A histidine in a loop just beyond a helix marks this site on an integrase from Virgibacillus, possibly a single domain of the enzyme. The binder is an antibody Fv, numbered sequentially along each chain. All structures and binding outcomes here are computational estimates, and none has been measured.

Target sequence: MYIEKTKSKGVYYLYLRKYDGRIRYGTKKRTLYAFGRLEKARNNLIEWKNDISKLPEDLKKHGCTRDDLEKWISQTHSKPAGFQNNPLVHM

Starting Fv: VH: EVQLVESGGGLIQPGGSLRLSCSASEFTVSDFYMTWVRQAPGKGLEWVSIILNTGITNYADSVKGRFSISRDDSRNTLYLQMNSLRAEDTAVYYCARLNLILTDDEDRWGLDIWGQGTMVTVSS VL: QSALTQPPSASGSPGQSVTISCTGTRSGSLDGYYVSWYQQHPGKAPKLIISEDDERPSGVPARFSGSKSGNRASLTVSGLQTEDEADYYCSSIDLVRILVVFGTGTKVTVL

The two are predicted to dock like this:
Amino acid sequence: MYIEKTKSKGVYYLYLRKYDGRIRYGTKKRTLYAFGRLEKARNNLIEWKNDISKLPEDLKKHGCTRDDLEKWISQTHSKPAGFQNNPLVHM
Amino acid sequence: EVQLVESGGGLIQPGGSLRLSCSASEFTVSDFYMTWVRQAPGKGLEWVSIILNTGITNYADSVKGRFSISRDDSRNTLYLQMNSLRAEDTAVYYCARLNLILTDDEDRWGLDIWGQGTMVTVSS
Amino acid sequence: QSALTQPPSASGSPGQSVTISCTGTRSGSLDGYYVSWYQQHPGKAPKLIISEDDERPSGVPARFSGSKSGNRASLTVSGLQTEDEADYYCSSIDLVRILVVFGTGTKVTVL
């Protein structure tokens, strides 16, 4: 599972994604969690890292760990690689 | 205009206490991460403390246990309570806004608004 | 000691270029972190001049440019002018540890 930063109408959003196998014409992505706007997402990740009891059940059921939270927080520090307005899976 | 104004500096004896204030204009303090940064005479910048918009705080090791950052949302004001002051705490103290929002070219990642600073002198 | 090291001074004549380095130490690396640069004139507050390694905030002259590669960031001031004489600090933010780090500072002199 991986973090994906998506831009829509000038605003960045953060998602937890998983590759969910192949389809006939490309790769299927599955959204495991929607964090919301990037700033709110970053604040929530930091809060959950500092107090794991606040981690949402939807993230707990995917096996989210404190190490995952640290990795994801660090990934909000850099310019997004592979983020784009055009989806990669198009026919 | 968007600005920060520090106050509360002065001369204090070692072991004393001071509370610094930082008033914000034209933005809401609780929407941002806010920091205190100090600069001893003739020296470089040293980060002192941070408060996140969620209320989480952290401190430099040199001041941990002695300094406390807080804010009063109704007065749109940031505070630094400084206790057990030492000679090495002598510095100009700046408050600064930390902007972590990456949108259009108008918002930048960094300490984008600084006050003019307030001088704290710790001397016998 | 600071996690970010800068040369203590740099100088150039008007119209020349000056490049200032900022290098992570044993206590901290710049790799994977945004670097910001601040300009400070004597008696004044610092001013953000480069963010996100290489981005200029609105109102900062184009002669200021930044770059980063691995554990080393650089600020270049091209077409050096007398008003560029100031102290320059790099900075990084670690949101996992929730702390801010400043470099040791570089005094730029215009000859």

That histidine, target His77, initially meets heavy-chain Trp109 and light-chain Tyr33, Tyr34 and Leu95. The site continues through target Ser78 and Lys79 and across a helical face bearing Glu39, Arg42, Asn43 and Ile46. Each design is compared with its parent, the best sequence up to that point.

## Design 1: position 54

Predicted affinity after light-chain Asp54Val stands about level with the parent's. The CDR-L2 aspartate forms a salt bridge with target Lys79, whereas valine makes no lasting contact. The ion pair apparently contributes little, as is common when water competes for both charges. The parent is retained.

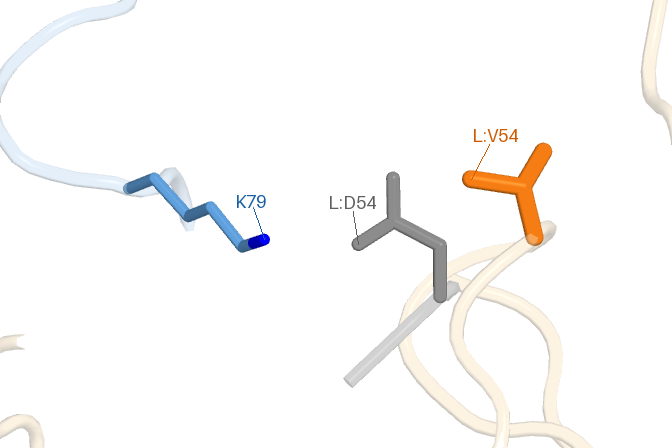
Light-chain Asp54Val beside target Lys79, with the old side chain gray, the new one orange and the target blue. Each close-up shows one of several predicted models, with close polar atoms joined by dashes; the text counts only contacts that most of the models share.

## Design 2: position 96

Carrying light-chain Val96Ile, the binder is predicted to bind less well. In CDR-L3, valine rests against target Glu70 and Ile73 and makes a backbone hydrogen bond to Lys49. Isoleucine yields no reliable model of the complex, which suggests little room for an extra carbon. Valine stays.

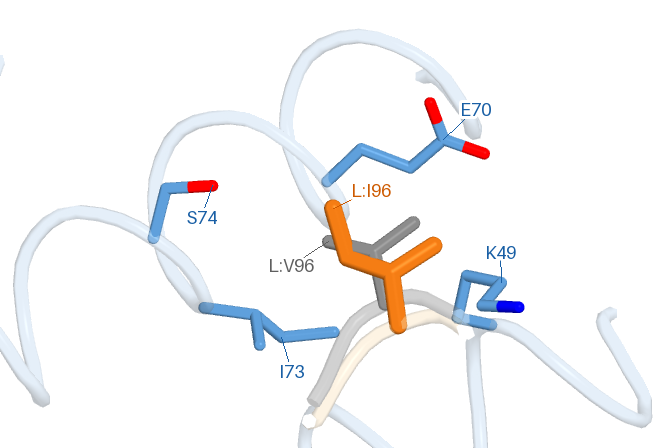
Light-chain Val96Ile with target Lys49, Glu70, Ile73 and Ser74.

## Design 3: position 102

With heavy-chain Leu102Gly in place, the model plausibly binds better. The CDR-H3 leucine only grazes target Tyr12, and glycine grazes Tyr12 and Leu38. The gains lie elsewhere: the Fv shifts, heavy-chain Trp109 reaches target Thr76, and light-chain Tyr34 forms a backbone-to-backbone hydrogen bond with His77. Removing the side chain may let the loop settle differently. This design becomes the parent.

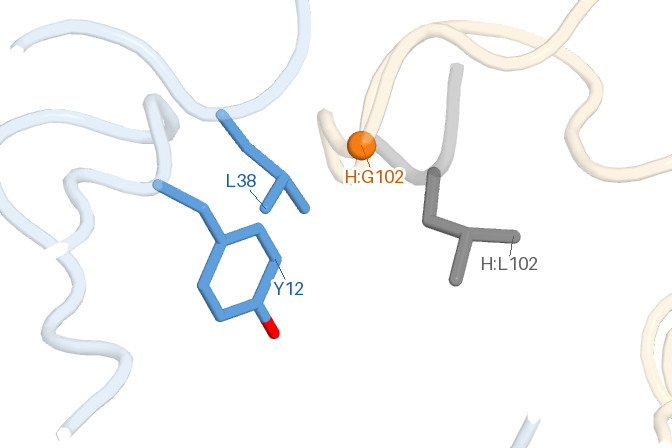
Heavy-chain Leu102Gly with target Tyr12 and Leu38.

## Design 4: positions 101, 102 and 34

Computed affinity after heavy-chain Ile101Leu/Gly102Pro and light-chain Tyr34Asp falls far below the parent's, and no placement of the Fv is convincing. The heavy-chain positions had little direct contact, but Tyr34 lay along target His77, Ser78 and Lys79, hydrogen bonding to their backbone. Aspartate cannot supply that broad surface, and proline restricts CDR-H3. Either could be responsible, as could the leucine, and all are discarded.

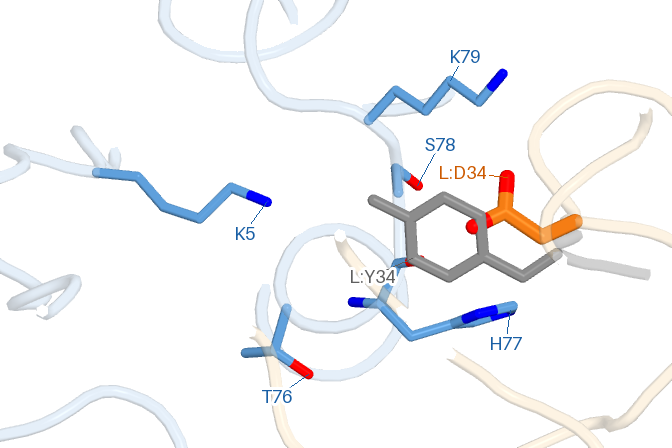
Light-chain Tyr34Asp with target Lys5 and the stretch from Thr76 to Lys79.

## Design 5: position 96

Light-chain Val96Phe leaves the binder severely impaired in predicted binding. Valine fits among target Lys49, Glu70 and Ile73, while phenylalanine gives no dependable bound structure. Together with the isoleucine result, this implies a tight space in which added bulk outweighs any hydrophobic benefit. Valine again stays.

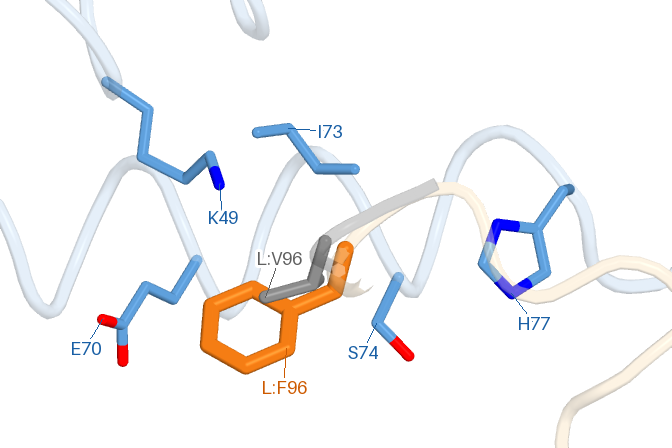
Light-chain Val96Phe with target Lys49, Glu70, Ile73, Ser74 and His77.

## Design 6: position 93

With light-chain Ile93Val, the Fv is expected to bind about as before. Both CDR-L3 side chains merely brush target His77, so the missing carbon probably matters little. Some packing elsewhere disappears, including that of light-chain Leu95 on target Arg42, without evident cost. The mutation is not kept.

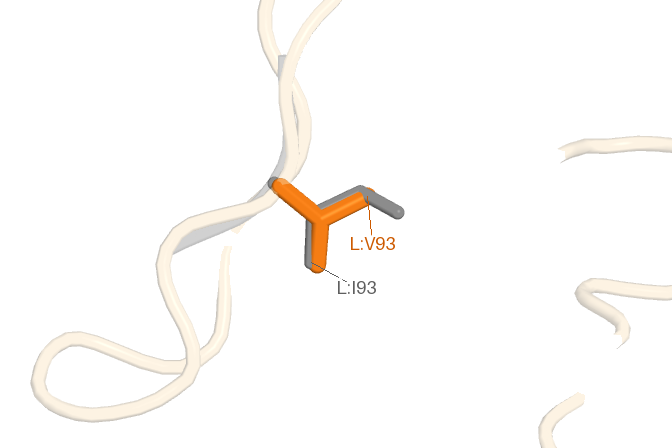
Light-chain Ile93Val, with no target residue near enough to be drawn.

## Design 7: positions 100, 33 and 34

Modelled affinity after heavy-chain Leu100Phe and light-chain Tyr33Phe/Tyr34Arg stands below the parent's. Phe100 loses leucine's packing and backbone hydrogen bond with target Arg42, and Phe33 leaves His77. Arg34 still meets target His77 and Lys79 but gives up Ser78. In the shifted complex, heavy-chain Asp107 gains a salt bridge to target Arg42, which apparently fails to repay these losses. The parent stands.

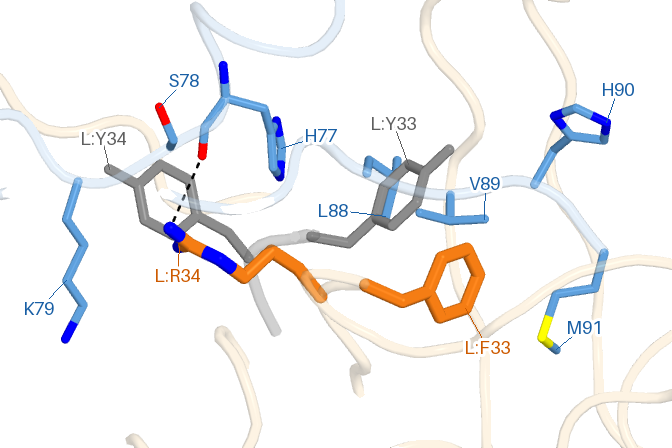
Light-chain Tyr33Phe/Tyr34Arg with target His77 to Lys79 and Leu88 to Met91.

## Design 8: positions 100 and 109

Carrying heavy-chain Leu100Gly/Trp109Gly, the binder is predicted to be greatly weakened. Both original side chains lean on target Arg42, and the tryptophan also covers Thr76 and His77. With glycines, no trustworthy complex emerges. Lost packing and a floppier CDR-H3 are plausible causes, although the two positions cannot be judged separately. Neither mutation is adopted.

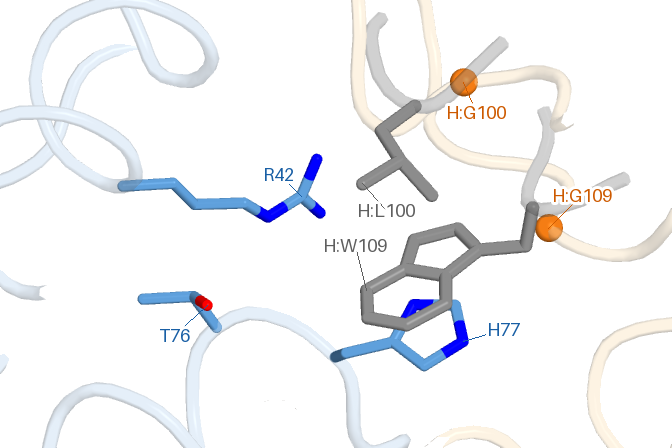
Heavy-chain Leu100Gly/Trp109Gly with target Arg42, Thr76 and His77.

## Design 9: position 52

With light-chain Glu52Val in place, predicted binding improves. The CDR-L2 glutamate scarcely reaches target Lys79 and valine has no consistent partner, so local contacts do not explain the gain. The Fv repositions: heavy-chain Leu100 meets target His77, and heavy-chain Ile101 makes a backbone hydrogen bond to Arg42. Heavy-chain Asn53 switches from target Asn43 to Glu39, and heavy-chain Tyr33 also releases Asn43. This is the new parent.

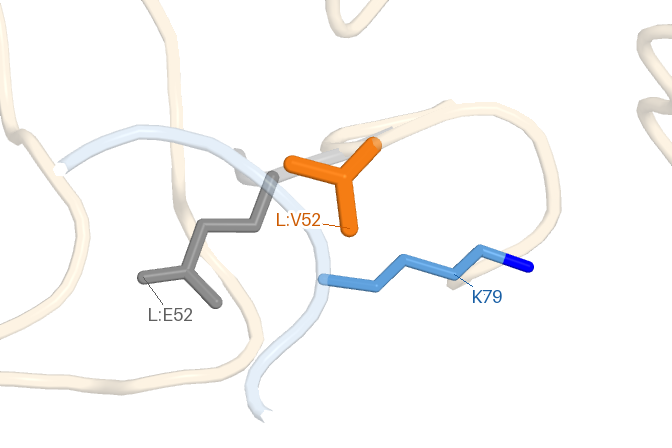
Light-chain Glu52Val beside target Lys79.

## Design 10: positions 100 and 33

Expected affinity after heavy-chain Leu100Gln and light-chain Tyr33Asn drops far below the parent's. Glutamine trades packing on target Arg42 and His77 for a hydrogen bond to Glu39. Asn33 reaches His77, where tyrosine only skimmed Ser74. As the complex rearranges, heavy-chain Ile101 loses its backbone bonds to target Arg42 and His77. The new contacts seem poor compensation, and both mutations are dropped.

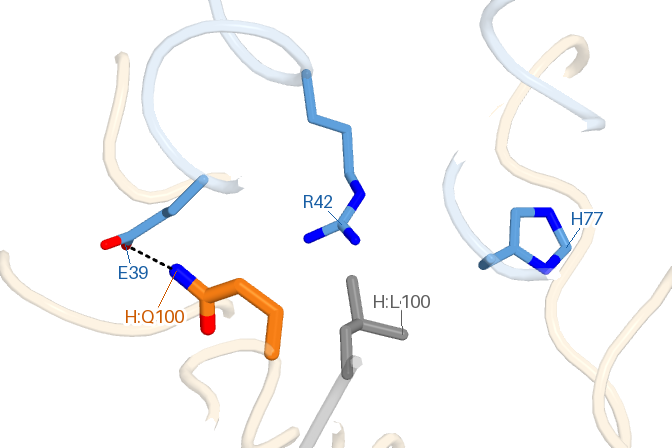
Heavy-chain Leu100Gln with target Glu39, Arg42 and His77.

## Design 11: positions 31 and 33

Carrying light-chain Asp31Glu/Tyr33Trp, the binder is essentially unchanged in computed binding. Neither acid engages the target, and tryptophan loses only a glancing contact with target Ser74. These CDR-L1 positions appear peripheral in this arrangement, so larger side chains add nothing. The parent is kept.

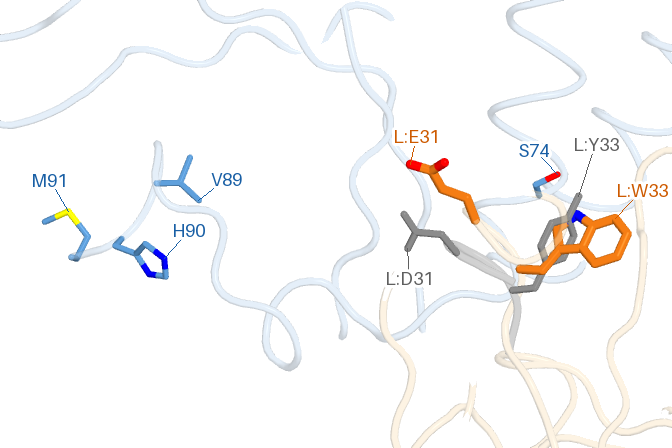
Light-chain Asp31Glu/Tyr33Trp with target Ser74, Val89, His90 and Met91.

## Design 12: position 109

With heavy-chain Trp109Arg, the model binds far worse. Tryptophan in this parent rests on target Pro80, whereas arginine ends up near target Arg42. Repulsion between the positive charges plausibly drives the accompanying shift, which strips heavy-chain Ile101 of its bonds to Arg42 and His77. A salt bridge from heavy-chain Asp104 to target Lys7 does not rescue the design, which is set aside.

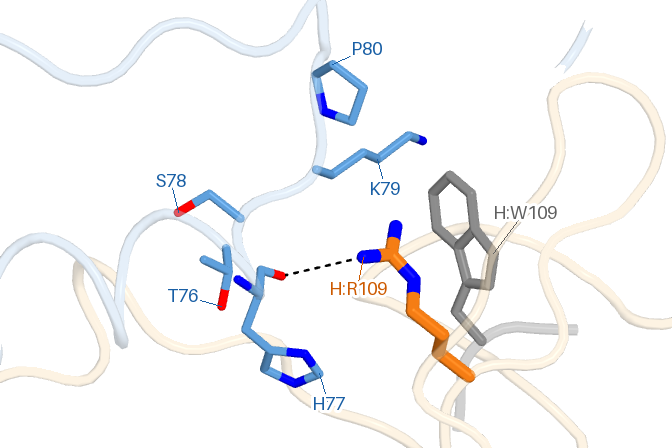
Heavy-chain Trp109Arg with the target stretch from Thr76 to Pro80.

## Design 13: positions 56 and 34

Predicted affinity after heavy-chain Ile56Leu and light-chain Tyr34Leu rises above the parent's. Position 56 stays at the fringe of target Ile46 and Asn50. Leu34 gives up Lys79 but keeps the packing on His77 and Ser78, so an aromatic ring appears unnecessary. Heavy-chain Tyr33 and Asn53 regain hydrogen bonds to target Asn43, perhaps contributing to the gain. The credit belongs to the pair, and both carry forward.

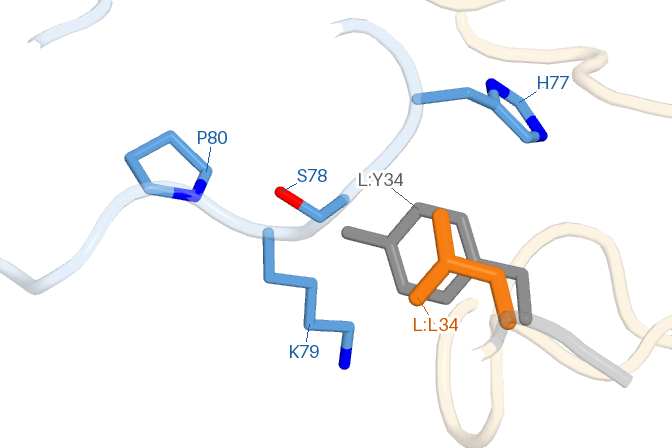
Light-chain Tyr34Leu with target His77, Ser78, Lys79 and Pro80.

## Design 14: positions 101 and 34

Heavy-chain Ile101Arg with light-chain Leu34Tyr sharply impairs predicted binding. Ile101 packs against target Tyr12, His77 and Ser78 while its backbone bonds to Arg42 and His77. In the displaced complex, arginine meets only Glu39. Tyr34 recovers its Lys79 contacts and was tolerated in earlier parents, so the long, charged arginine is the likelier cause. The parent remains.

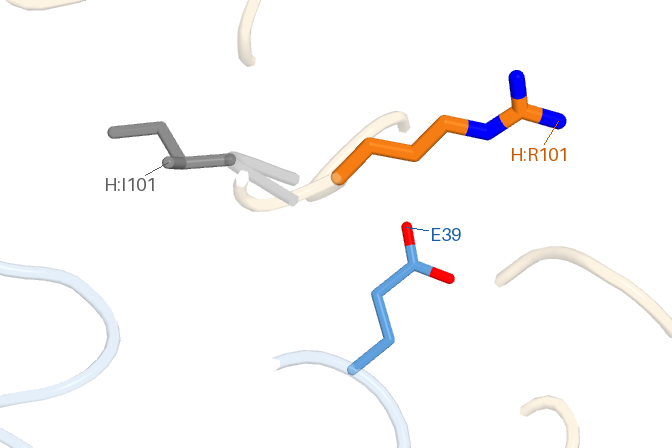
Heavy-chain Ile101Arg near target Glu39, with the old binder superimposed on the new pose.

## Design 15: positions 53, 106 and 109

With heavy-chain Asn53Thr/Glu106Thr/Trp109Pro in place, the Fv is predicted to bind better. In CDR-H2, threonine keeps the hydrogen bond to target Asn43 and relinquishes Glu39. Position 106 stays clear of the target, and proline, like tryptophan in this parent, only brushes His77. Heavy-chain Asp105 gains packing on target Tyr12. Proline may help shape CDR-H3, but no mutation is isolated, and all are retained.

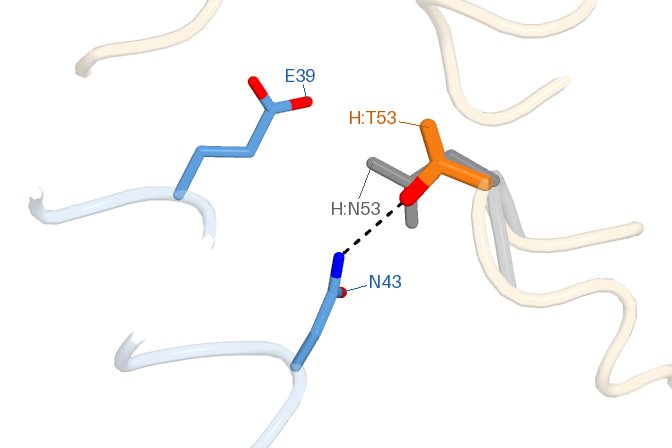
Heavy-chain Asn53Thr with target Glu39 and Asn43.

## What the target favors

Design 15 is the best overall, with a confidently modelled interface and far better predicted binding than the starting Fv. It carries heavy-chain Asn53Thr/Ile56Leu/Leu102Gly/Glu106Thr/Trp109Pro and light-chain Tyr34Leu/Glu52Val.

Final sequence: VH: EVQLVESGGGLIQPGGSLRLSCSASEFTVSDFYMTWVRQAPGKGLEWVSIILTTGLTNYADSVKGRFSISRDDSRNTLYLQMNSLRAEDTAVYYCARLNLIGTDDTDRPGLDIWGQGTMVTVSS VL: QSALTQPPSASGSPGQSVTISCTGTRSGSLDGYLVSWYQQHPGKAPKLIISVDDERPSGVPARFSGSKSGNRASLTVSGLQTEDEADYYCSSIDLVRILVVFGTGTKVTVL

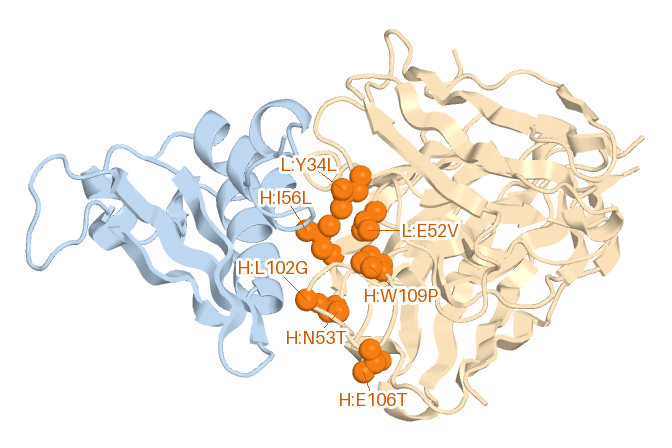
The final complex, with the target pale blue, the binder pale orange and side chains that differ from the start as orange spheres.

The predictions favor aliphatic packing around target His77, supplied by heavy-chain Leu100 and Ile101 and light-chain Leu34 and Leu95, with the Ile101 backbone bonded to Arg42 and His77. Along the helix, they favor hydrogen-bonding side chains at heavy-chain 33 and 53 for target Asn43, with heavy-chain Leu52 on Ile46. Light-chain 96 is best kept a compact valine beside target Glu70 and Ile73.

Away from these contacts, glycine is favored at heavy-chain 102 and valine at light-chain 52, which ultimately meets target Lys79. Heavy-chain 109 accepts proline once its packing role has faded. The predictions discourage extra bulk at light-chain 96, arginine at heavy-chain 109 and probably 101, and giving up close packing around target Arg42 and His77 for an isolated hydrogen bond or salt bridge.